Substitutions in a minibinder against a Chloroflexota DUF402 domain-containing protein

The binder covered a patch of β-strands and adjoining loops on a DUF402 domain-containing protein from Chloroflexota, where aromatic side chains lay among polar and charged ones. All structures and changes in binding described here were predicted by computation, and none was measured.

Target sequence: MSASYLTVRKILPDGNEAMRYQGRVLERTARSVTIEAFFARPEVRLPYVTFRTGDRLIEHFYTDRWYNIFELYDVSGGHLKGWYCNIARPAVIDATSILWFDLALDVWVSPAGDVIVLDEDEFVALALDAATQQAARAAVAELRARVERGDAPFAIVIG

Starting binder sequence: MDKELFEKSFKIFEEAFEELGGDLEAAQEEAFKRGIAKGYDEEEIERAVLLVRNIFHYYLNYVLN

Predicted complex (target, then binder):
Amino acid sequence: MSASYLTVRKILPDGNEAMRYQGRVLERTARSVTIEAFFARPEVRLPYVTFRTGDRLIEHFYTDRWYNIFELYDVSGGHLKGWYCNIARPAVIDATSILWFDLALDVWVSPAGDVIVLDEDEFVALALDAATQQAARAAVAELRARVERGDAPFAIVIG
Amino acid sequence: MDKELFEKSFKIFEEAFEELGGDLEAAQEEAFKRGIAKGYDEEEIERAVLLVRNIFHYYLNYVLN
């Protein structure tokens, strides 16, 4: 195989690994990795989006930011469905893997730029220390600002 | 992703997986090679095989464990 792969490992707040899967490396910088993956689970229907088996995901992981950003494209026609952003401790990236630590708080961004903060009650229930809570809240604020400005990867404007 | 390509890739991967003793990484590499030999576009078969590999991993770890 000519492509470079990394294994993505999602770690829950309790320390358990929720899932792992392989992604194809598209870009790597000193502080980030972008991979291509495909939703490899049964369909998940949410009020604001449906994740379908085979949906294309462009996943941005950062070693210096308290979030990741998953661009979601539909399996049938390839149209953008939106961005799913997980609030998480900065990812740990090595030669074979991307390890990220989920903090239960998520942000959905629609193609029109509408922002929804998800699972705030679950986040509060974790009773994280003050510095961690502040970092998580700052991450949400940063995401909103990037969406408002149209910064990549939110640069795609749908009219 | 093309549904026909996905279905073909699934069969190719399944056969390789059985032949190679249930080794996901070996099956992924072999399925990719077989797809190329059948004349599929390299990038398209790579993406399809990646999806199939991750589906197998999900079932092996979620359903069977």
């Amino acid at each position: 195989m000519s492509a470079s792969y990394l294994t993505v490992r999602k770690i829950l707040p309790d320390g358990n690994e929720a899932m792992r899967y392989q992604g194809r490396v598209l870009e790597r910088t000193a502080r980030s990795v972008t991979i291509e993956a495909f939703f490899a689970r049964p369909e998940v229907r949410l009020p604001y989006v449906t994740f379908r088996t085979g949906d294309r995901l462009i996943e941005h992981f950062y070693t210096d930011r308290w979030y990741n950003i998953f661009e979601l494209y539909d399996v049938s026609g390839g149209h953008l469905k939106g961005w799913y952003c997980n609030i998480a401790r900065p990812a740990v990236i090595d030669a074979t893997s991307i390890l990220w630590f989920d903090l239960a708080l998520d942000v959905w961004v629609s193609p029109a730029g509408d922002v929804i903060v998800l699972d705030e009650d679950e986040f509060v229930a974790l009773a994280l220390d003050a510095a961690t809570q502040q970092a998580a809240r700052a991450a949400v604020a940063e995401l909103r600002a990037r969406v408002e400005r149209g910064d990549a990867p939110f640069a795609i404007v749908i009219g | 992703m093309d549904k026909e390509l996905f279905e073909k890739s699934f069969k190719i991967f399944e056969e390789a997986f059985e032949e190679l003793g249930g080794d996901l990484e070996a099956a992924q590499e072999e399925a990719f090679k077989r797809g190329i030999a059948k004349g599929y576009d390299e990038e398209e078969i790579e993406r399809a095989v990646l999806l199939v590999r991750n589906i197998f991993h999900y079932y092996l770890n979620y359903v069977l464990n």

The 65-residue binder laid its third helix across target Y5, Q22, R24 and F38, reaching the target loop at A40–P42. Its second helix and N-terminus added contacts. Each design was made from, and compared with, the best one so far, called the template.

(1) R47D and R53T altered helix 3. Binder R47 had rested on target F38 and formed a salt bridge with E36, close to the like charges of R24 and R56, while binder R53 had lain against target Q22. The modelled interface deteriorated sharply, and no reliable pose emerged. Aspartate may have been repelled by target E36, although the two substitutions were not separated.

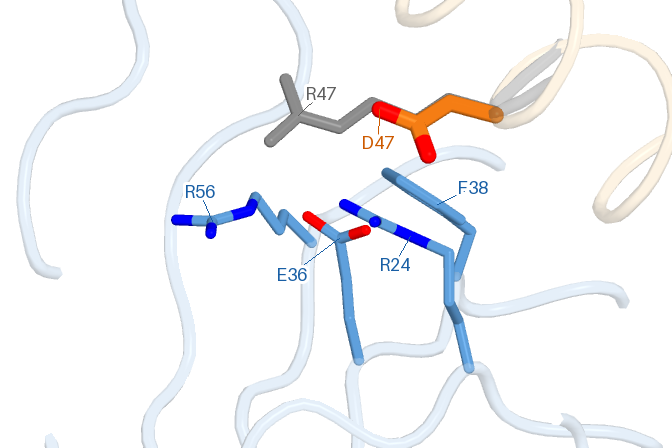
R47D overlaid on the template's pose near target R24, E36, F38 and R56, with the old side chain gray, the new one orange and target residues blue. Each close-up shows one of several predicted models, with close polar atoms joined by dashes; a bond that most other predictions lack is treated as absent in the text.

(2) L51V shortened a leucine seated on target F38, A40 and G54, and H57Y replaced a histidine hydrogen-bonded to the backbone of target R20. Predicted binding was far worse. The binder could not be placed with confidence, perhaps because valine lacked the reach or tyrosine could not reproduce the hydrogen bond.

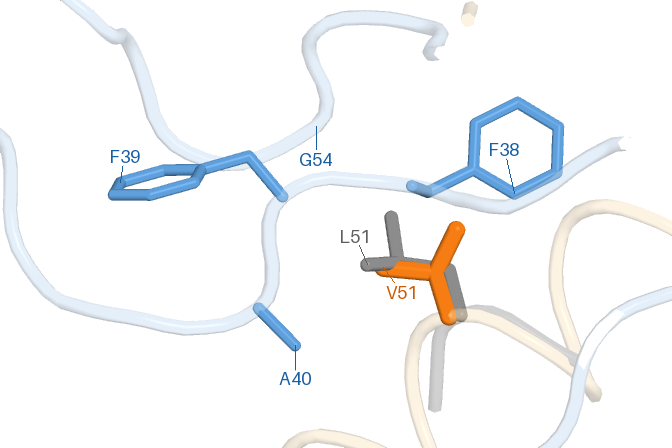
L51V beside target F38, A40 and G54.

(3) L50Y and N54M changed the middle of helix 3, where L50 had contacted target Y5, Q22 and F38, and N54 had bonded to the backbone of target Q22. The design was far inferior by the score and had no dependable pose. Tyrosine may have crowded the site, and methionine had no amide to offer the backbone.

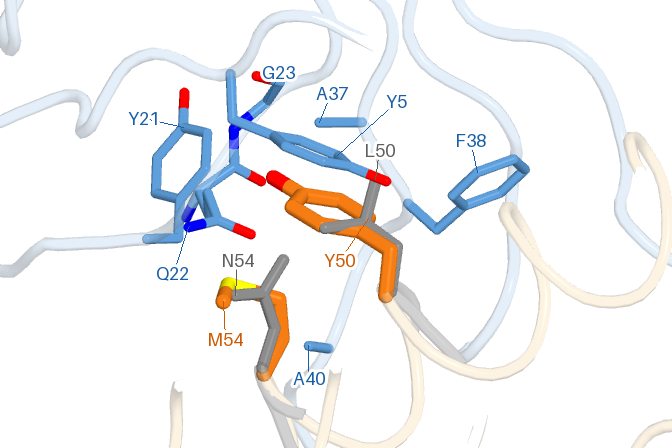
L50Y and N54M overlaid on the template's pose, with target Y5, Q22 and F38.

(4) Q28H replaced a helix 2 glutamine that touched target M1 and hydrogen-bonded to Q22, while L50M replaced the leucine between target Y5 and F38. The pair was expected to hurt greatly. With the placement uncertain, no new contacts could explain this, but hydrophobicity alone may not have sufficed at binder position 50.

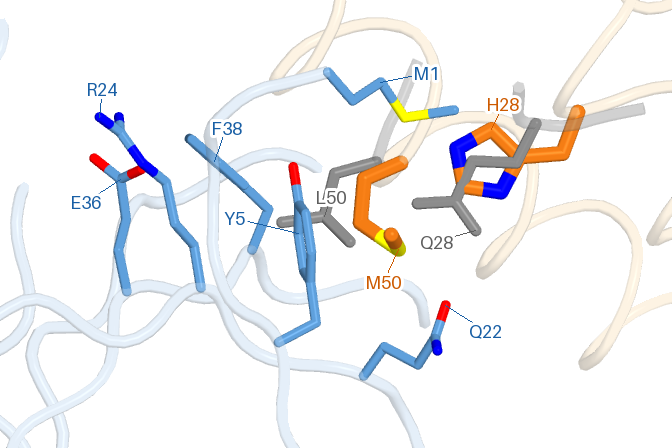
L50M and Q28H among target M1, Y5, Q22 and F38.

(5) Q28I changed the same partner of target Q22, and E43Q neutralized a helix 3 glutamate paired with target R24. The modelled interface deteriorated severely, leaving the binder's position unresolved. Giving up both a hydrogen-bonding amide and a salt bridge was a plausible cause.

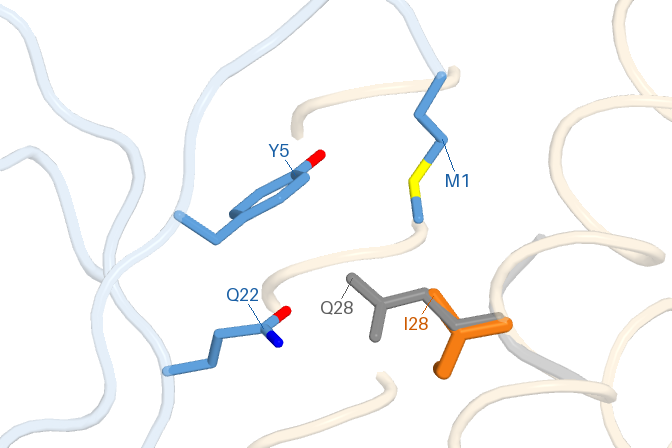
Q28I overlaid on the template's pose near target M1, Y5 and Q22.

(6) E42G removed a helix 3 side chain hydrogen-bonded to target S2, and L50F enlarged the leucine on target Y5, Q22 and F38. This design was predicted to bind much worse and yielded no trustworthy pose. Glycine may have loosened the helix, or the ring may have fitted poorly against the strands.

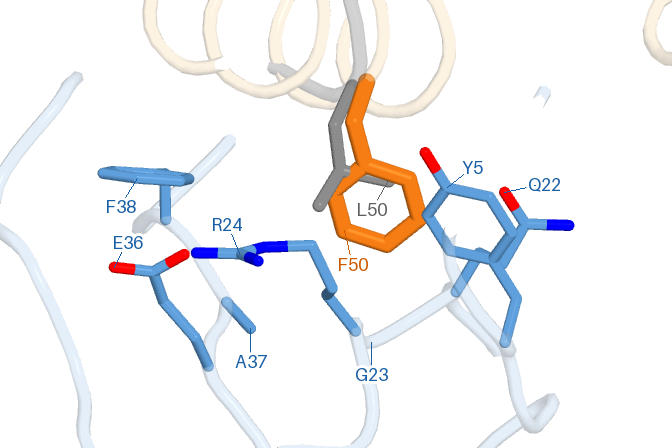
L50F overlaid on the template's pose, facing target Y5, Q22, R24 and F38.

(7) Q28R lengthened the residue contacting target M1 and Q22, while Y58F took the hydroxyl from a helix 3 tyrosine lying on target R41 and P42. By the score, the result was far inferior. No pose was secure enough to show whether the added charge or the missing hydroxyl mattered.

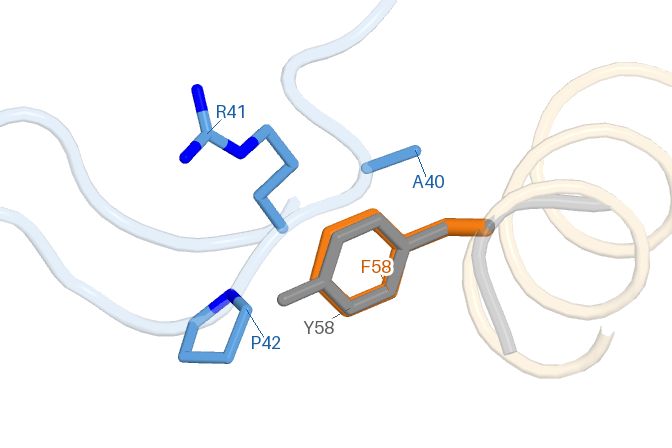
Y58F overlaid on the template's pose beside target A40, R41 and P42.

(8) E29N altered a helix 2 residue that grazed target M1, and Y58D replaced the ring on target R41 and P42. Predicted binding fell steeply, with no convincing placement. Although opposite in charge to target R41, aspartate probably could not supply the ring's broad packing surface.

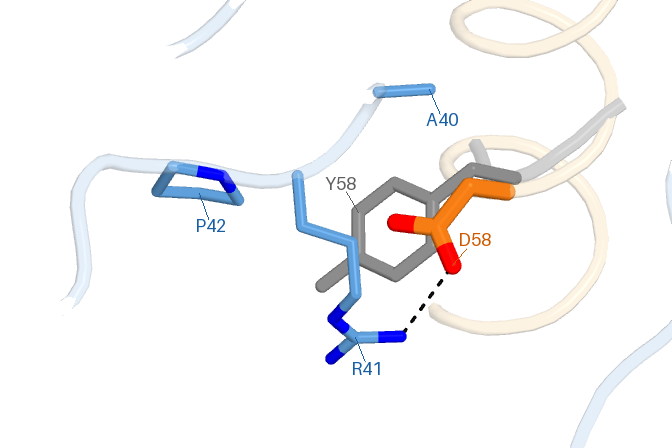
Y58D next to target A40, R41 and P42.

(9) E25D in helix 2 and E44D in helix 3 shortened glutamates that had no consistent contact with the target. The modelled interface improved, and this design became the template. Binder D25 only brushed target Q22 and binder D44 still made no lasting contact, so the contacts did not explain the gain.

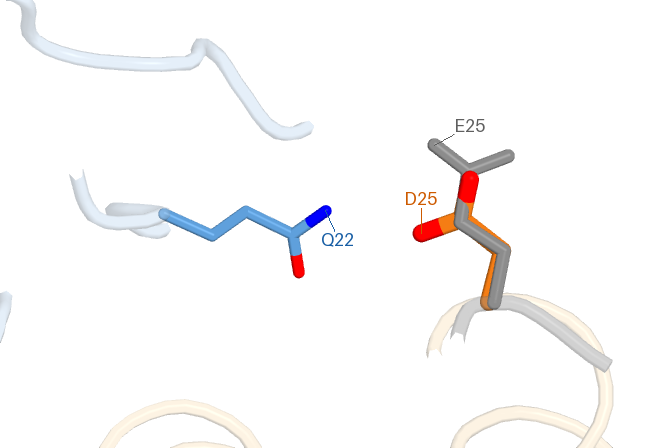
E25D near target Q22.

(10) L51T put a small polar residue in place of the leucine on target F38, A40 and G54, and H57W enlarged the histidine at target R20. Together they were expected to hurt badly, and the pose became uncertain. As in design 2, a β-branched residue accompanied a larger ring, and either could have spoiled the fit.

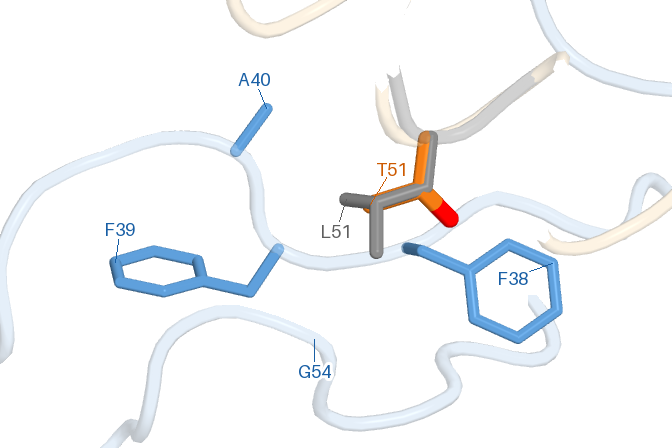
L51T beside target F38, A40 and G54.

(11) E42F replaced a glutamate that now bonded to the backbone of target M1, and Y59M replaced a helix 3 tyrosine that skimmed target P42. The design was far inferior by the score. Neither new side chain engaged the target steadily, suggesting that these peripheral contacts mattered or that the old residues supported the helix.

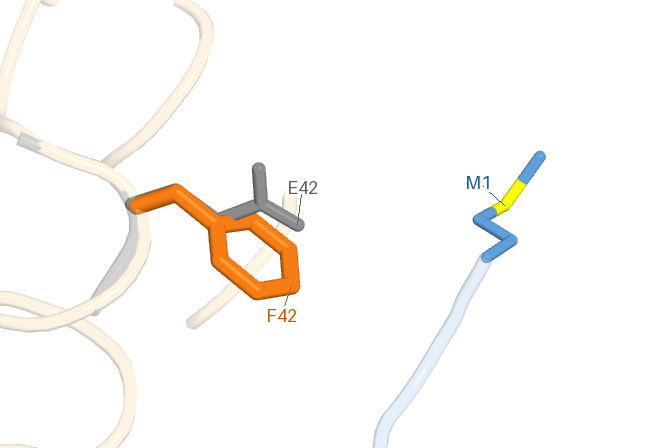
E42F with target M1.

(12) E46I replaced a helix 3 glutamate that hydrogen-bonded to target Y5 and formed a salt bridge with R24; N65R changed the binder's last residue, which had no regular partner. The design was predicted to bind better, and both substitutions were carried forward. Binder I46 lay against target R24, while binder R65 remained free. Nonpolar contact with the arginine's hydrocarbon stem may have outweighed the polar bonds, though an effect of R65's charge was not excluded.

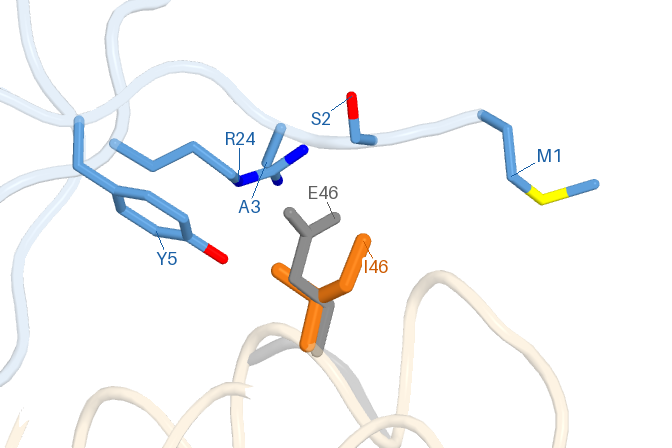
E46I near target Y5 and R24.

(13) L50F again enlarged the leucine on target Y5, Q22 and F38, this time with Y62L, at a helix 3 position lightly touching target E17–R20. A large deterioration of the modelled interface followed, without a reliable pose. The resemblance to design 6 suggested that phenylalanine did not suit position 50, although it was never tested alone.

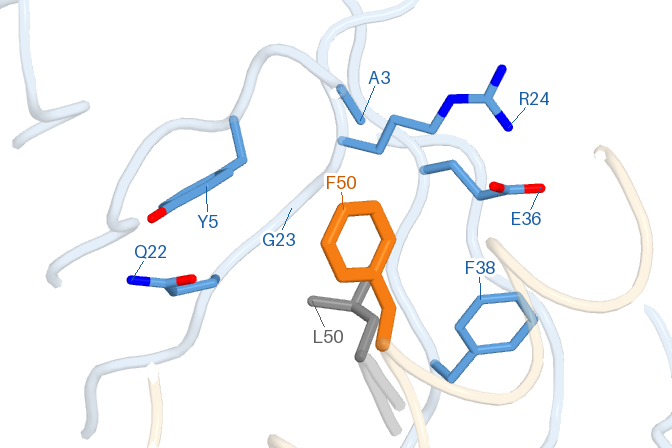
L50F among target Y5, Q22, R24 and F38.

(14) D25Y and Q28N changed helix 2 residues that had, respectively, grazed and hydrogen-bonded to target Q22. Much weaker binding was predicted, and the binder's placement was unclear. Asparagine may have been too short for the bond, or tyrosine too bulky beside it.

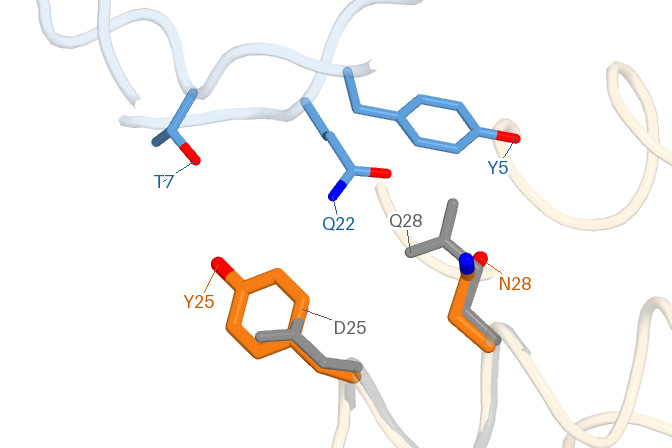
Q28N and D25Y overlaid on the template's pose near target Y5, T7 and Q22.

(15) Q28R and R53W replaced a glutamine bonded to target Q22 and an arginine resting against it. This design was superior by the score and became the template. Binder R28 kept the hydrogen bond and reached target Y5, while binder W53 lay on target Q22. Elsewhere, binder L50 gained contact with target G23 and R24, and binder Y62 bonded to the backbone of target R20, suggesting a better-seated helix. Q28R had also appeared in design 7, so the contrast presumably arose from its partner substitution or the changed template.

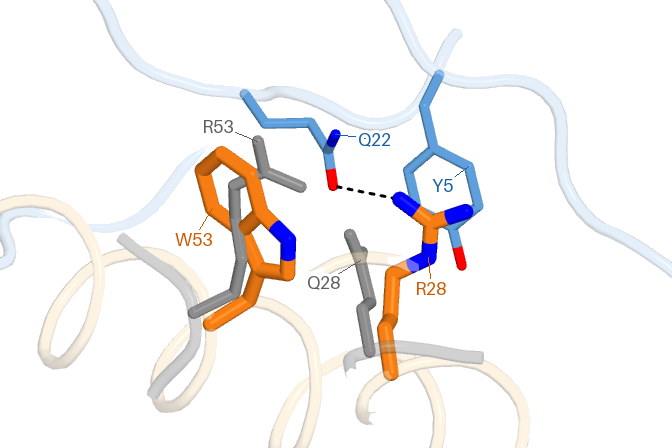
Q28R and R53W with target Y5 and Q22.

(16) L51R introduced a charge at the leucine on target F38, A40 and G54, and Y58W enlarged the ring on target R41 and P42. The design was predicted to bind worse. Binder R51 retained target F38 and G54, and binder W58 shifted to target A40 and R41. Binder W53 gained target Y21, and binder N54 bonded to the backbone of target F38. However, binder M1 lost its backbone hydrogen bond to target V75, and binder L50 lost target Q22 and G23. The larger residues may have nudged the binder out of its earlier seat.

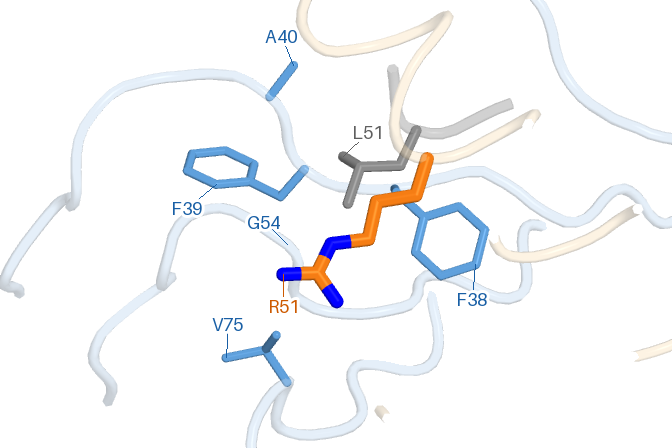
L51R near target F38, A40, G54 and V75.

(17) R28N shortened the arginine on target Y5 and Q22, and R47W replaced the one on target E36 and F38. These substitutions were expected to hurt severely, and no credible pose remained. Reduced reach at position 28 or loss of the salt bridge at 47 would be consistent with designs 14 and 1.

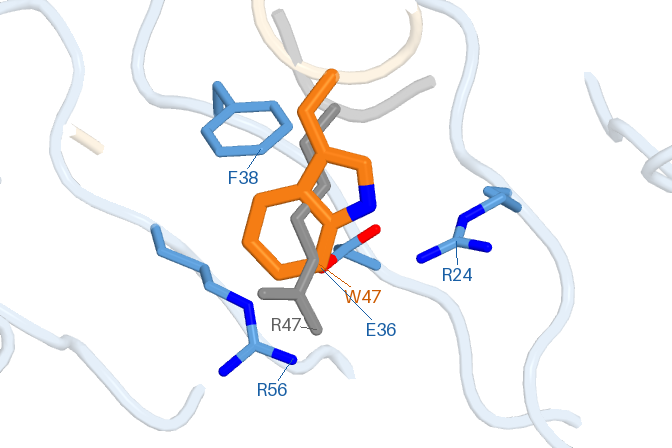
R47W among target R24, E36, F38 and R56.

(18) M1K changed the binder's first residue, which had rested on target F38 and bonded backbone to backbone with V75; W53T removed the ring on target Q22. The modelled interface deteriorated greatly. Binder K1 had no stable contact, and binder T53 scarcely reached target Q22. Binder L50 lost target G23 and R24, although binder N54 gained target Y21. Reduced packing at either substituted site could have been responsible.

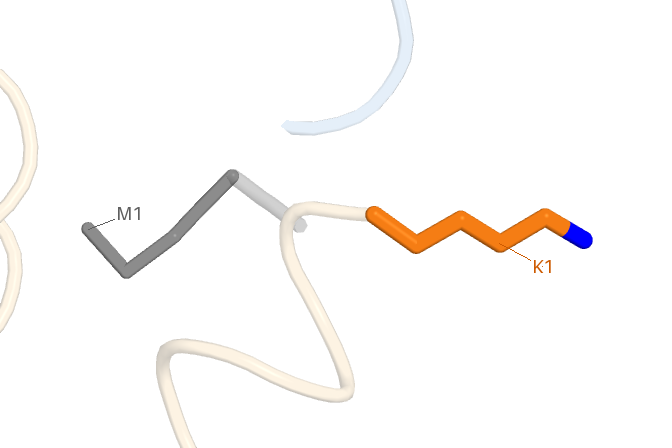
M1K, with the template overlaid on the new pose.

Design 15 was the best overall and was predicted to bind far better than the start, with a confidently modelled interface. It carried E25D, Q28R, E44D, E46I, R53W and N65R.

Final binder sequence: MDKELFEKSFKIFEEAFEELGGDLDAAREEAFKRGIAKGYDEEDIIRAVLLVWNIFHYYLNYVLR

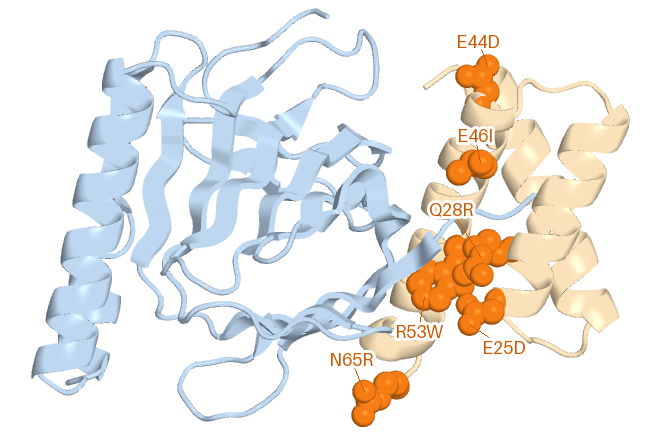
The final complex, with the target pale blue, the binder pale orange and side chains that differ from the start as orange spheres.

The predictions favored a helix anchored by leucines at binder positions 50 and 51, covering target Y5, Q22, F38 and A40. Around target Q22, they favored a long hydrogen-bond donor at binder 28, a broad ring at 53 and a backbone-binding amide at 54. Target R24 was best met by binder E43 and nonpolar I46, and target E36 by binder R47. At the margins, the favored design kept binder M1 on target F38 and V75, binder I55 and Y58 on the target's A40–P42 loop, and binder H57 and Y62 at target R20.

Within the binder, the predictions disfavored aromatics or methionine at 50, β-branched residues or arginine at 51, asparagine at 28, threonine at 53, larger rings at 57, and replacement of E42, R47 or Y58. Because every design changed two residues, each of these preferences remained an inference from paired substitutions.